# Designing a minibinder for Peptidase S1

The target is Peptidase S1 from Leptolyngbya sp. FACHB-261.

Target sequence: MLNSSDLGSSALAQSSAQENEPNVLFRNVSLSPGFRPDPSKLHGLSGGAITASTKAGKATTETGPCNGFVDDRPDHELTLSSAFNYLNLRVRSTGDTMLLVKGPGGSWCNDNAAATPTATTTNINPAISGRWLPGTYQVWIGSKQQGEYLPYVLEITQSPVPIQP

Starting binder sequence: MKFKEIFLELMQKRIDKGELTIKDNEVLSIKVQKEEKEELAKMSDSEMKKFLEKKMEEQVQKIKNQ

Predicted starting complex, target first:
């Protein structure tokens, strides 16, 4: 069925990973090991009217407490095509945020486990890392204070990143 | 509730029109004052849209004045 449009066909085949990337807030992403760009960056606004512990179904997780306020809907969906031996999700913002992930194997929260409160930056860097099963994960970025809605960048990287003291 | 859905609608339209970039979102914080929280809970969707448009325009003007 592919005729003399080899140039067009190649362009169509390449759109799978890039179609919503640079100019879409609350973007969903599908990743395979070796993905580029690394880190992948997703943008949005933190916060919401629902307590993170209610959304998570628990007050604490193996990666930290579920303290904060999130929206009812996830901010991003992350689909992993296969297992990752290591993947790090981290949030950069001008204020105090938290991260909630639900997916294969359960729920995970973090509100500042690796980033220290003694850091000189105003960024609070919630992070969740480790081994990730394949599947679809729902991701929320919450605000620690109700009524605060903070711009954020969610970074997803395969590279281990040292936690600053 | 509907706050972030309305934010997305308004902000994405400006990005799609080229009036803002995705990087401009990195500096657009919205703070609901304590006094505003009770009123926000009572707002209709159209009132919330006007509230957000005002908050966003204030932030956009700050970007342009830098």

Every structure and binding effect described here is computed, and none is measured.

## The binder's two helices

Round 1. Is K4G/L8W a good idea or a bad idea for binding?

Result: A bad idea; predicted binding drops sharply, and the starting design remains the incumbent.

On helix 1, binder K4 forms a salt bridge with target D75 and hydrogen bonds to the backbone of target L45 and G47. Binder L8 rests against target L25 and F26. The variant cannot be placed reliably. Glycine cannot replace lysine's polar contacts, and tryptophan may be too bulky, so either could be responsible.

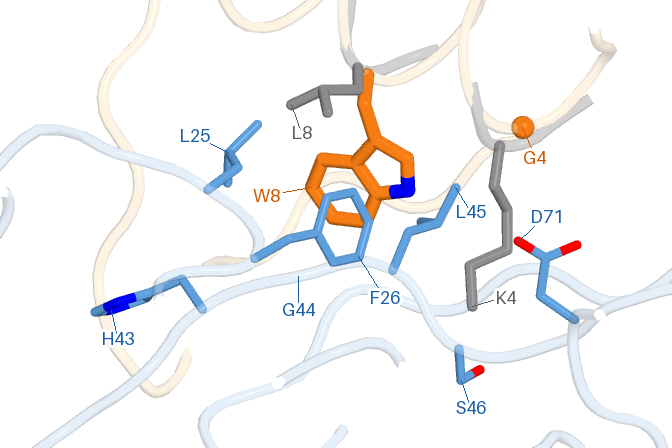
K4G/L8W laid onto the earlier pose, with old side chains gray, new ones orange and target residues, including L25, F26 and L45, blue. Each close-up shows one of several predicted models, with close polar atoms joined by dashes; the text follows the consensus of the predictions, so the two can differ.

Round 2. What happens to binding in the I22V/L28E variant?

Result: It is predicted to go down, so the incumbent stays.

On helix 2, binder I22 sits against target L25 and H43, while binder L28 grazes target L45 and P151. The variant's placement is uncertain, but valine may reach less well, and glutamate would bring charge near a nonpolar surface.

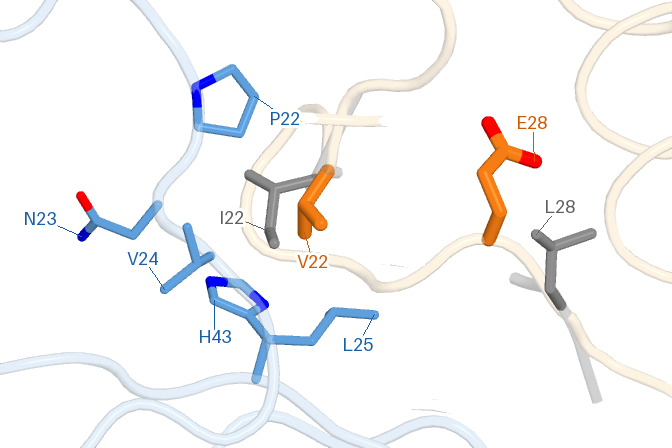
I22V/L28E, shown with target N23, L25 and H43.

Round 3. Is the effect of N25M/I30A on affinity positive, negative, or null?

Result: Strongly positive in the prediction, and this variant becomes the incumbent.

Binder N25 touches target L25 and hydrogen bonds to the target G44 backbone; methionine instead lies against target L45 and P151. Binder position 30 loses its backbone hydrogen bond to target Y149. The binder shifts, and its K4 gains a salt bridge with target D71. Nonpolar burial and the added charge pair may outweigh the lost bonds, though neither substitution can take sole credit.

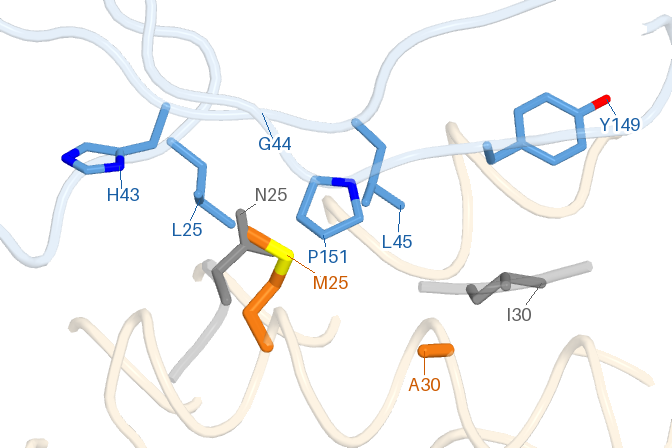
N25M/I30A, shown with target G44, L45, Y149 and P151.

Round 4. What does K4Y/E26M do to the binder's affinity for the target?

Result: It lowers predicted affinity greatly, and the incumbent stands.

Binder K4 now pairs with both target D71 and D75, and binder E26 leans on target P151. No dependable pose emerges for the variant. Tyrosine cannot form those salt bridges, a plausible cause, although the methionine may contribute.

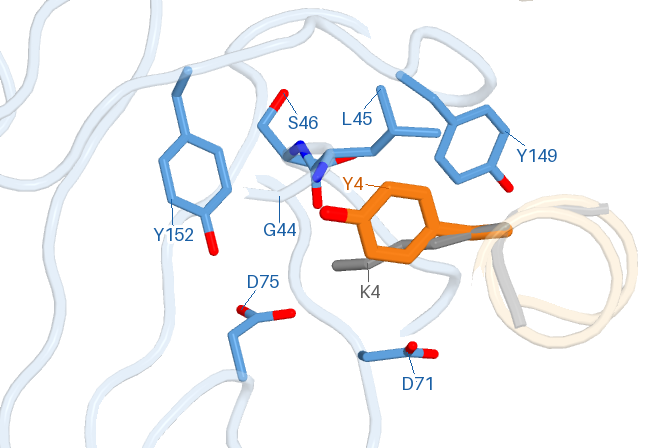
K4Y laid onto the earlier pose, with target D71, D75 and Y149.

## Around target L25 and L45

Round 5. F3N/S29A: good idea or bad idea for binding?

Result: A bad idea; computed binding drops, and the pair is set aside.

Binder F3 rests on target Y149, whereas asparagine finds no lasting partner. At binder position 29, alanine keeps serine's contact with target L45 and adds target P151. The lost aromatic contact looks the likelier cost.

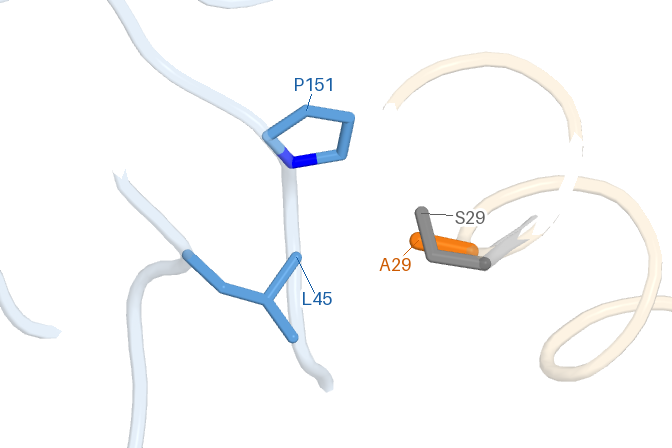
S29A, shown with target L45 and P151.

Round 6. What happens to binding with F7I/I15V?

Result: It is expected to fall steeply, leaving the incumbent in place.

On helix 1, binder F7 meets target L45 and binder I15 meets target L25. The variant has no trustworthy pose. Both replacements are hydrophobic but smaller, so they may leave gaps over these leucines.

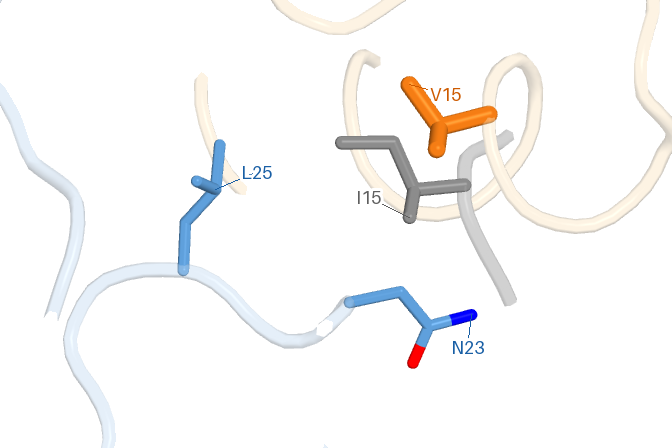
I15V, shown with target N23 and L25.

Round 7. Is the effect of K2F/I22A positive, negative, or null?

Result: Strongly negative for modelled affinity; neither substitution is kept.

Binder K2 has no consistent target contact, while binder I22 touches target L25 and H43. As in round 2, a variant with a shorter residue 22 cannot be placed reliably. Isoleucine's reach may matter, though both rounds include another substitution.

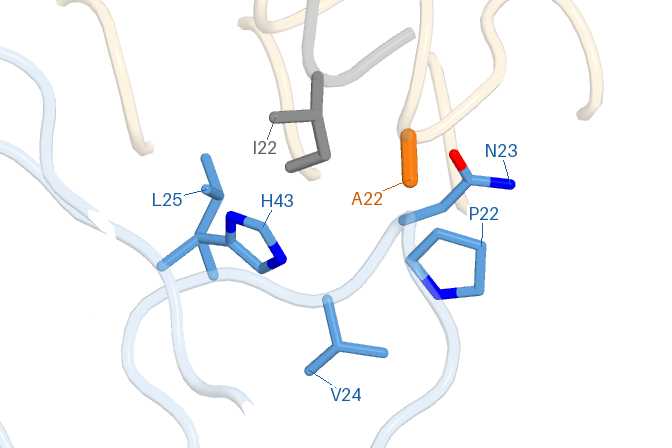
I22A laid onto the earlier pose, with target N23, L25 and H43.

## Binder positions 8 and 25 and their surroundings

Round 8. What does L8D/M25R do to affinity?

Result: It lowers computed affinity sharply, and the incumbent holds.

Binder L8 lies against target F26 and L45, and binder M25 against target L45 and P151. Both substitutions put charges into these nonpolar contacts, where shedding water could be costly. The variant's pose is too uncertain to confirm that.

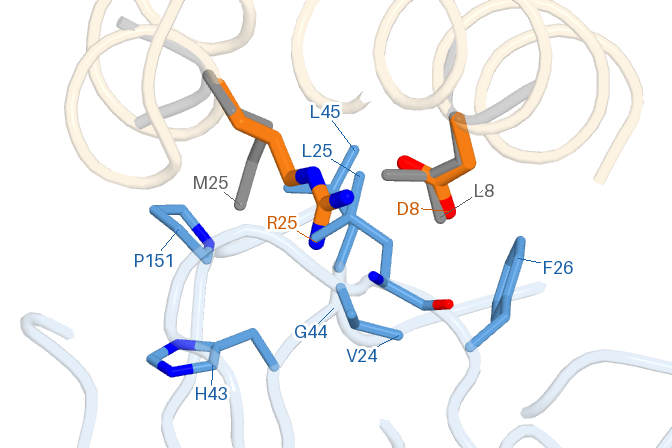
L8D/M25R laid onto the earlier pose, with target F26, L45 and P151.

Round 9. Is I22F/M25L a good idea or a bad idea?

Result: A bad idea; predicted binding drops a long way, so the pair is discarded.

Binder residue 22 leaves target L25 and H43 for target P151, Y152 and V153, while the new leucine only brushes target P151. The binder moves, and its Q12 and I15 stop resting on target L25. The larger ring may not fit isoleucine's site.

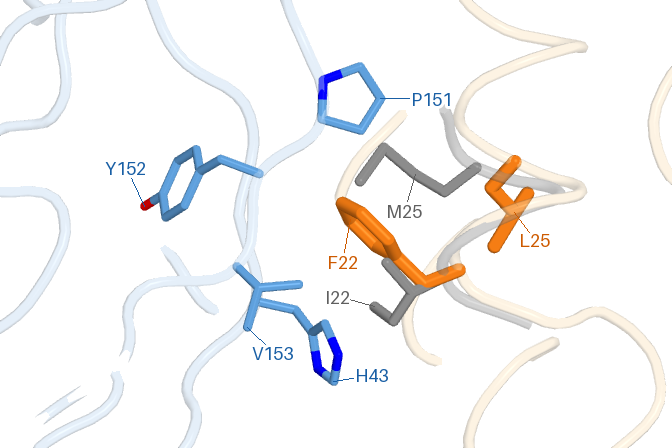
I22F/M25L with the old binder laid onto the new pose, beside target H43, P151, Y152 and V153.

Round 10. What happens to binding in the L8E/Q33R variant?

Result: It is predicted to go far down, and the incumbent stays.

Binder E8 keeps contact with target F26 and hydrogen bonds to the target L45 backbone, but sits near target D75. The pose shifts, also bringing binder E5 near target D71. Binder R33 still touches target Y149 but loses glutamine's hydrogen bond to its backbone. Repulsion between acids and that lost bond could both contribute.

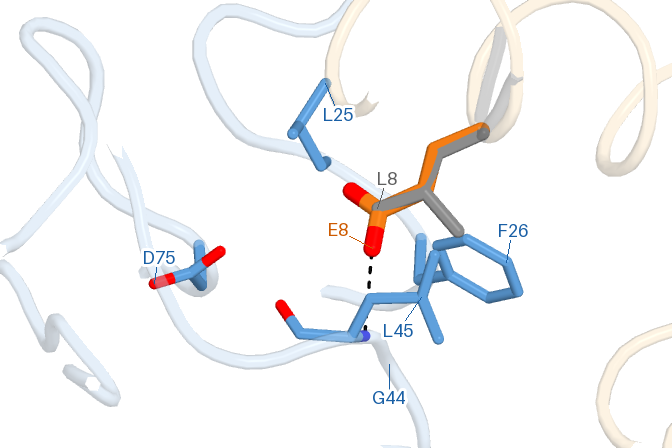
L8E with the old binder laid onto the new pose, beside target F26, L45 and D75.

Round 11. Is the effect of L8K/M25F on affinity positive, negative, or null?

Result: Positive, as computed, making this the new incumbent.

Binder F25 covers target L25, G44 and L45, giving up methionine's contact with target P151. Binder K8 still touches target F26, though binder positions 7 and 8 both lose target L45. The flat ring may suit the surface over a glycine, and lysine offers a hydrocarbon stem with a charge compatible with the nearby aspartates. Their separate shares are unknown.

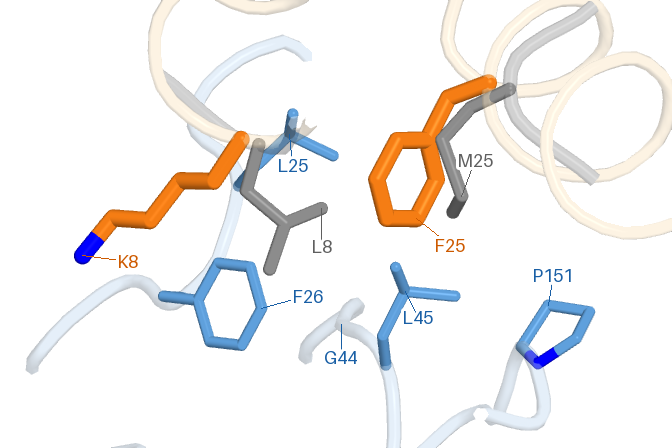
L8K/M25F, shown with target L25, F26, G44 and L45.

Round 12. What does M11F/F25H do to the binder's affinity?

Result: It lowers predicted affinity greatly; the incumbent is unchanged.

Binder F11 sits more fully on target L25 than methionine does, and binder F7 regains target L45. Binder H25 keeps both target leucines but loses target G44. The smaller, more polar ring may suit this patch poorly, or the added bulk at position 11 may carry a hidden cost.

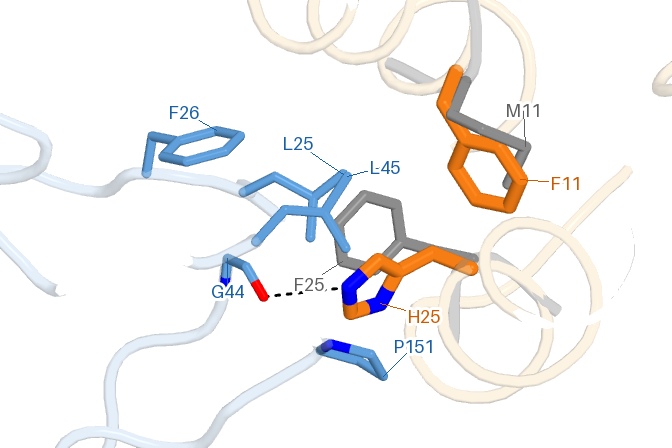
M11F/F25H, shown with target L25, G44 and L45.

## Helix 2 and the target strand at G44 and L45

Round 13. S29A/E36N: good idea or bad idea for binding?

Result: A good idea; predicted affinity rises, and both substitutions join the incumbent.

Binder residue 29 touches target L45 before and after, and binder residue 36 has no persistent contact either way, so the contacts do not explain the gain. Alanine may help by favoring a helix, but S29A also appears in the losing pair of round 5 and is never tested alone.

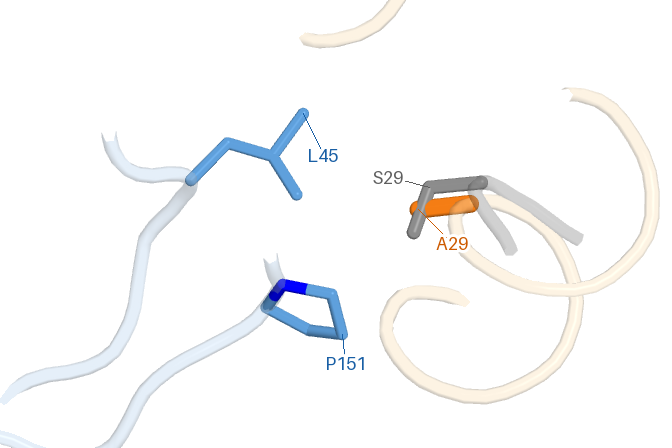
S29A, shown beside target L45 and P151.

Round 14. What happens to binding with K8L/F25K?

Result: It is expected to drop sharply, so the incumbent stands.

Binder L8 adds target L25 to its contact with target F26. Binder K25 trades the ring's broad contact for a hydrogen bond to the target L25 backbone. The pose shifts, and binder Q12 loses its hydrogen bonds to the backbone of target N23 and L25. Since earlier incumbents carry L8, the new lysine is the likelier cause.

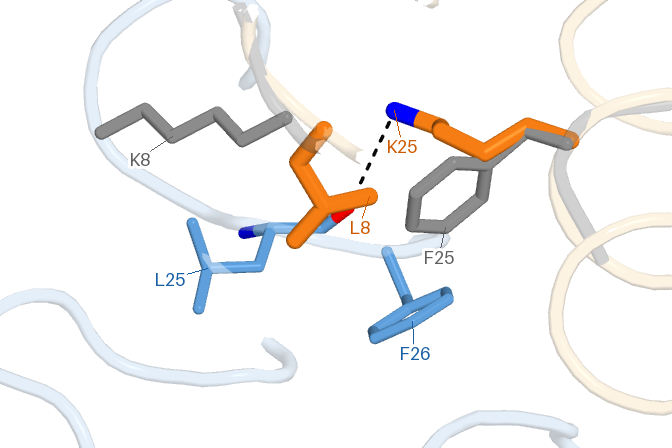
K8L/F25K with the old binder laid onto the new pose, beside target L25 and F26.

Round 15. Is the effect of F25I/Q33F positive, negative, or null?

Result: Negative for modelled affinity, and neither is carried forward.

Binder I25 reaches target L25 and L45 but misses G44. Binder F33 meets target L45, abandoning glutamine's contact and hydrogen bond with target Y149. Binder K4 also loses its salt bridge to target D71. Any of these losses could matter.

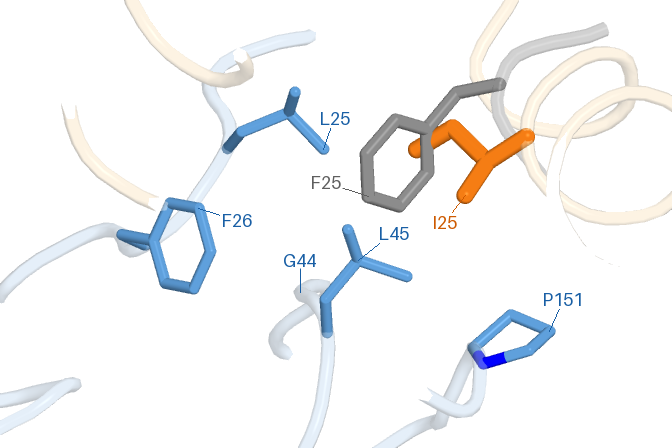
F25I, shown with target L25, G44 and L45.

Round 16. What does K8M/F25M do to affinity?

Result: It lowers computed affinity, and the incumbent holds.

Binder M8 keeps target F26 and spreads over target H43, G44 and L45. Binder M25 meets target H43 and P151, leaving the patch that phenylalanine covers. The wider contact at position 8 apparently cannot make up for losing the ring, the positive charge, or both.

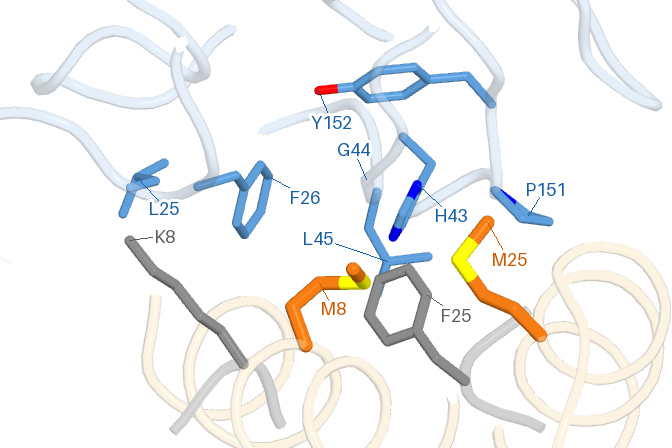
K8M/F25M, shown with target F26, H43, G44, L45 and P151.

Round 17. Is F25Q/K31E a good idea or a bad idea for binding?

Result: A bad idea; predicted binding falls steeply, and the incumbent stays.

Binder Q25 keeps target L25 but loses target G44 and L45. Binder residue 31 makes no regular contact with either side chain. Lost nonpolar cover is the simplest reading, although the charge reversal could act at a distance.

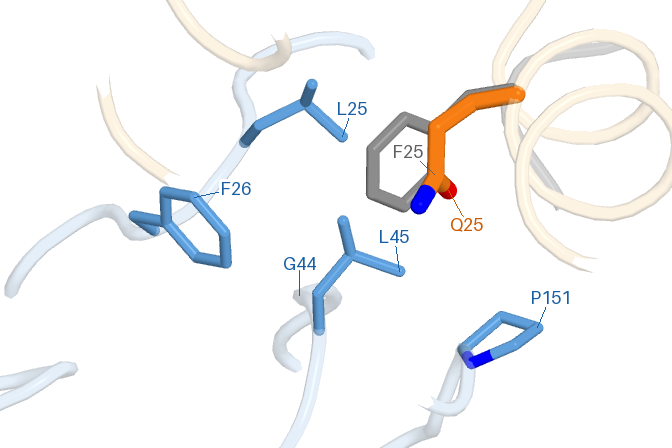
F25Q, shown with target L25, G44 and L45.

## The whole interface

The best design is the round 13 variant, which differs from the start by L8K/N25F/S29A/I30A/E36N. It is predicted to bind far better than the starting design, with a confidently modelled interface.

Final binder sequence: MKFKEIFKELMQKRIDKGELTIKDFEVLAAKVQKENKEELAKMSDSEMKKFLEKKMEEQVQKIKNQ

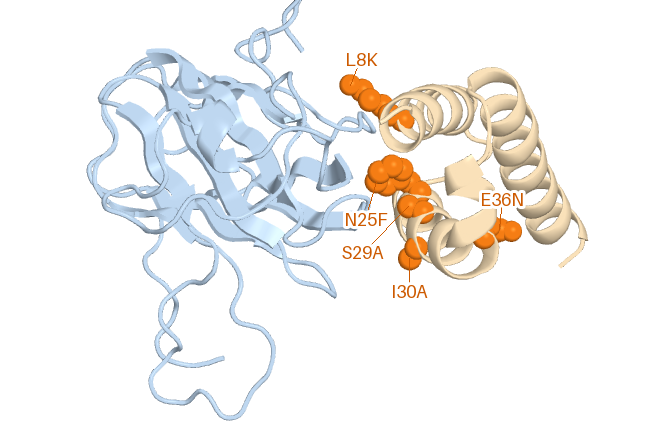
The final complex, with the target pale blue, the binder pale orange and side chains that differ from the start as orange spheres.

Because substitutions come in pairs, the preferences at single positions are inferences. On binder helix 1, the predictions favor lysine at position 4, which pairs with target D71 and D75 and hydrogen bonds to the target backbone. Around it, they favor an aromatic residue at 3 against target Y149, lysine or leucine at 8 against target F26, glutamine at 12 for backbone hydrogen bonds, and full-sized hydrophobic residues at 7 and 15.

On binder helix 2, they favor isoleucine at 22 beside target H43, phenylalanine at 25 across target L25, G44 and L45, a small residue such as alanine at 29, and glutamine at 33 bonded to the target Y149 backbone.

The predictions argue against replacing binder K4, placing an acid at position 8 near the target's aspartates, shrinking or enlarging binder I22, and putting a polar or charged side chain at binder position 25.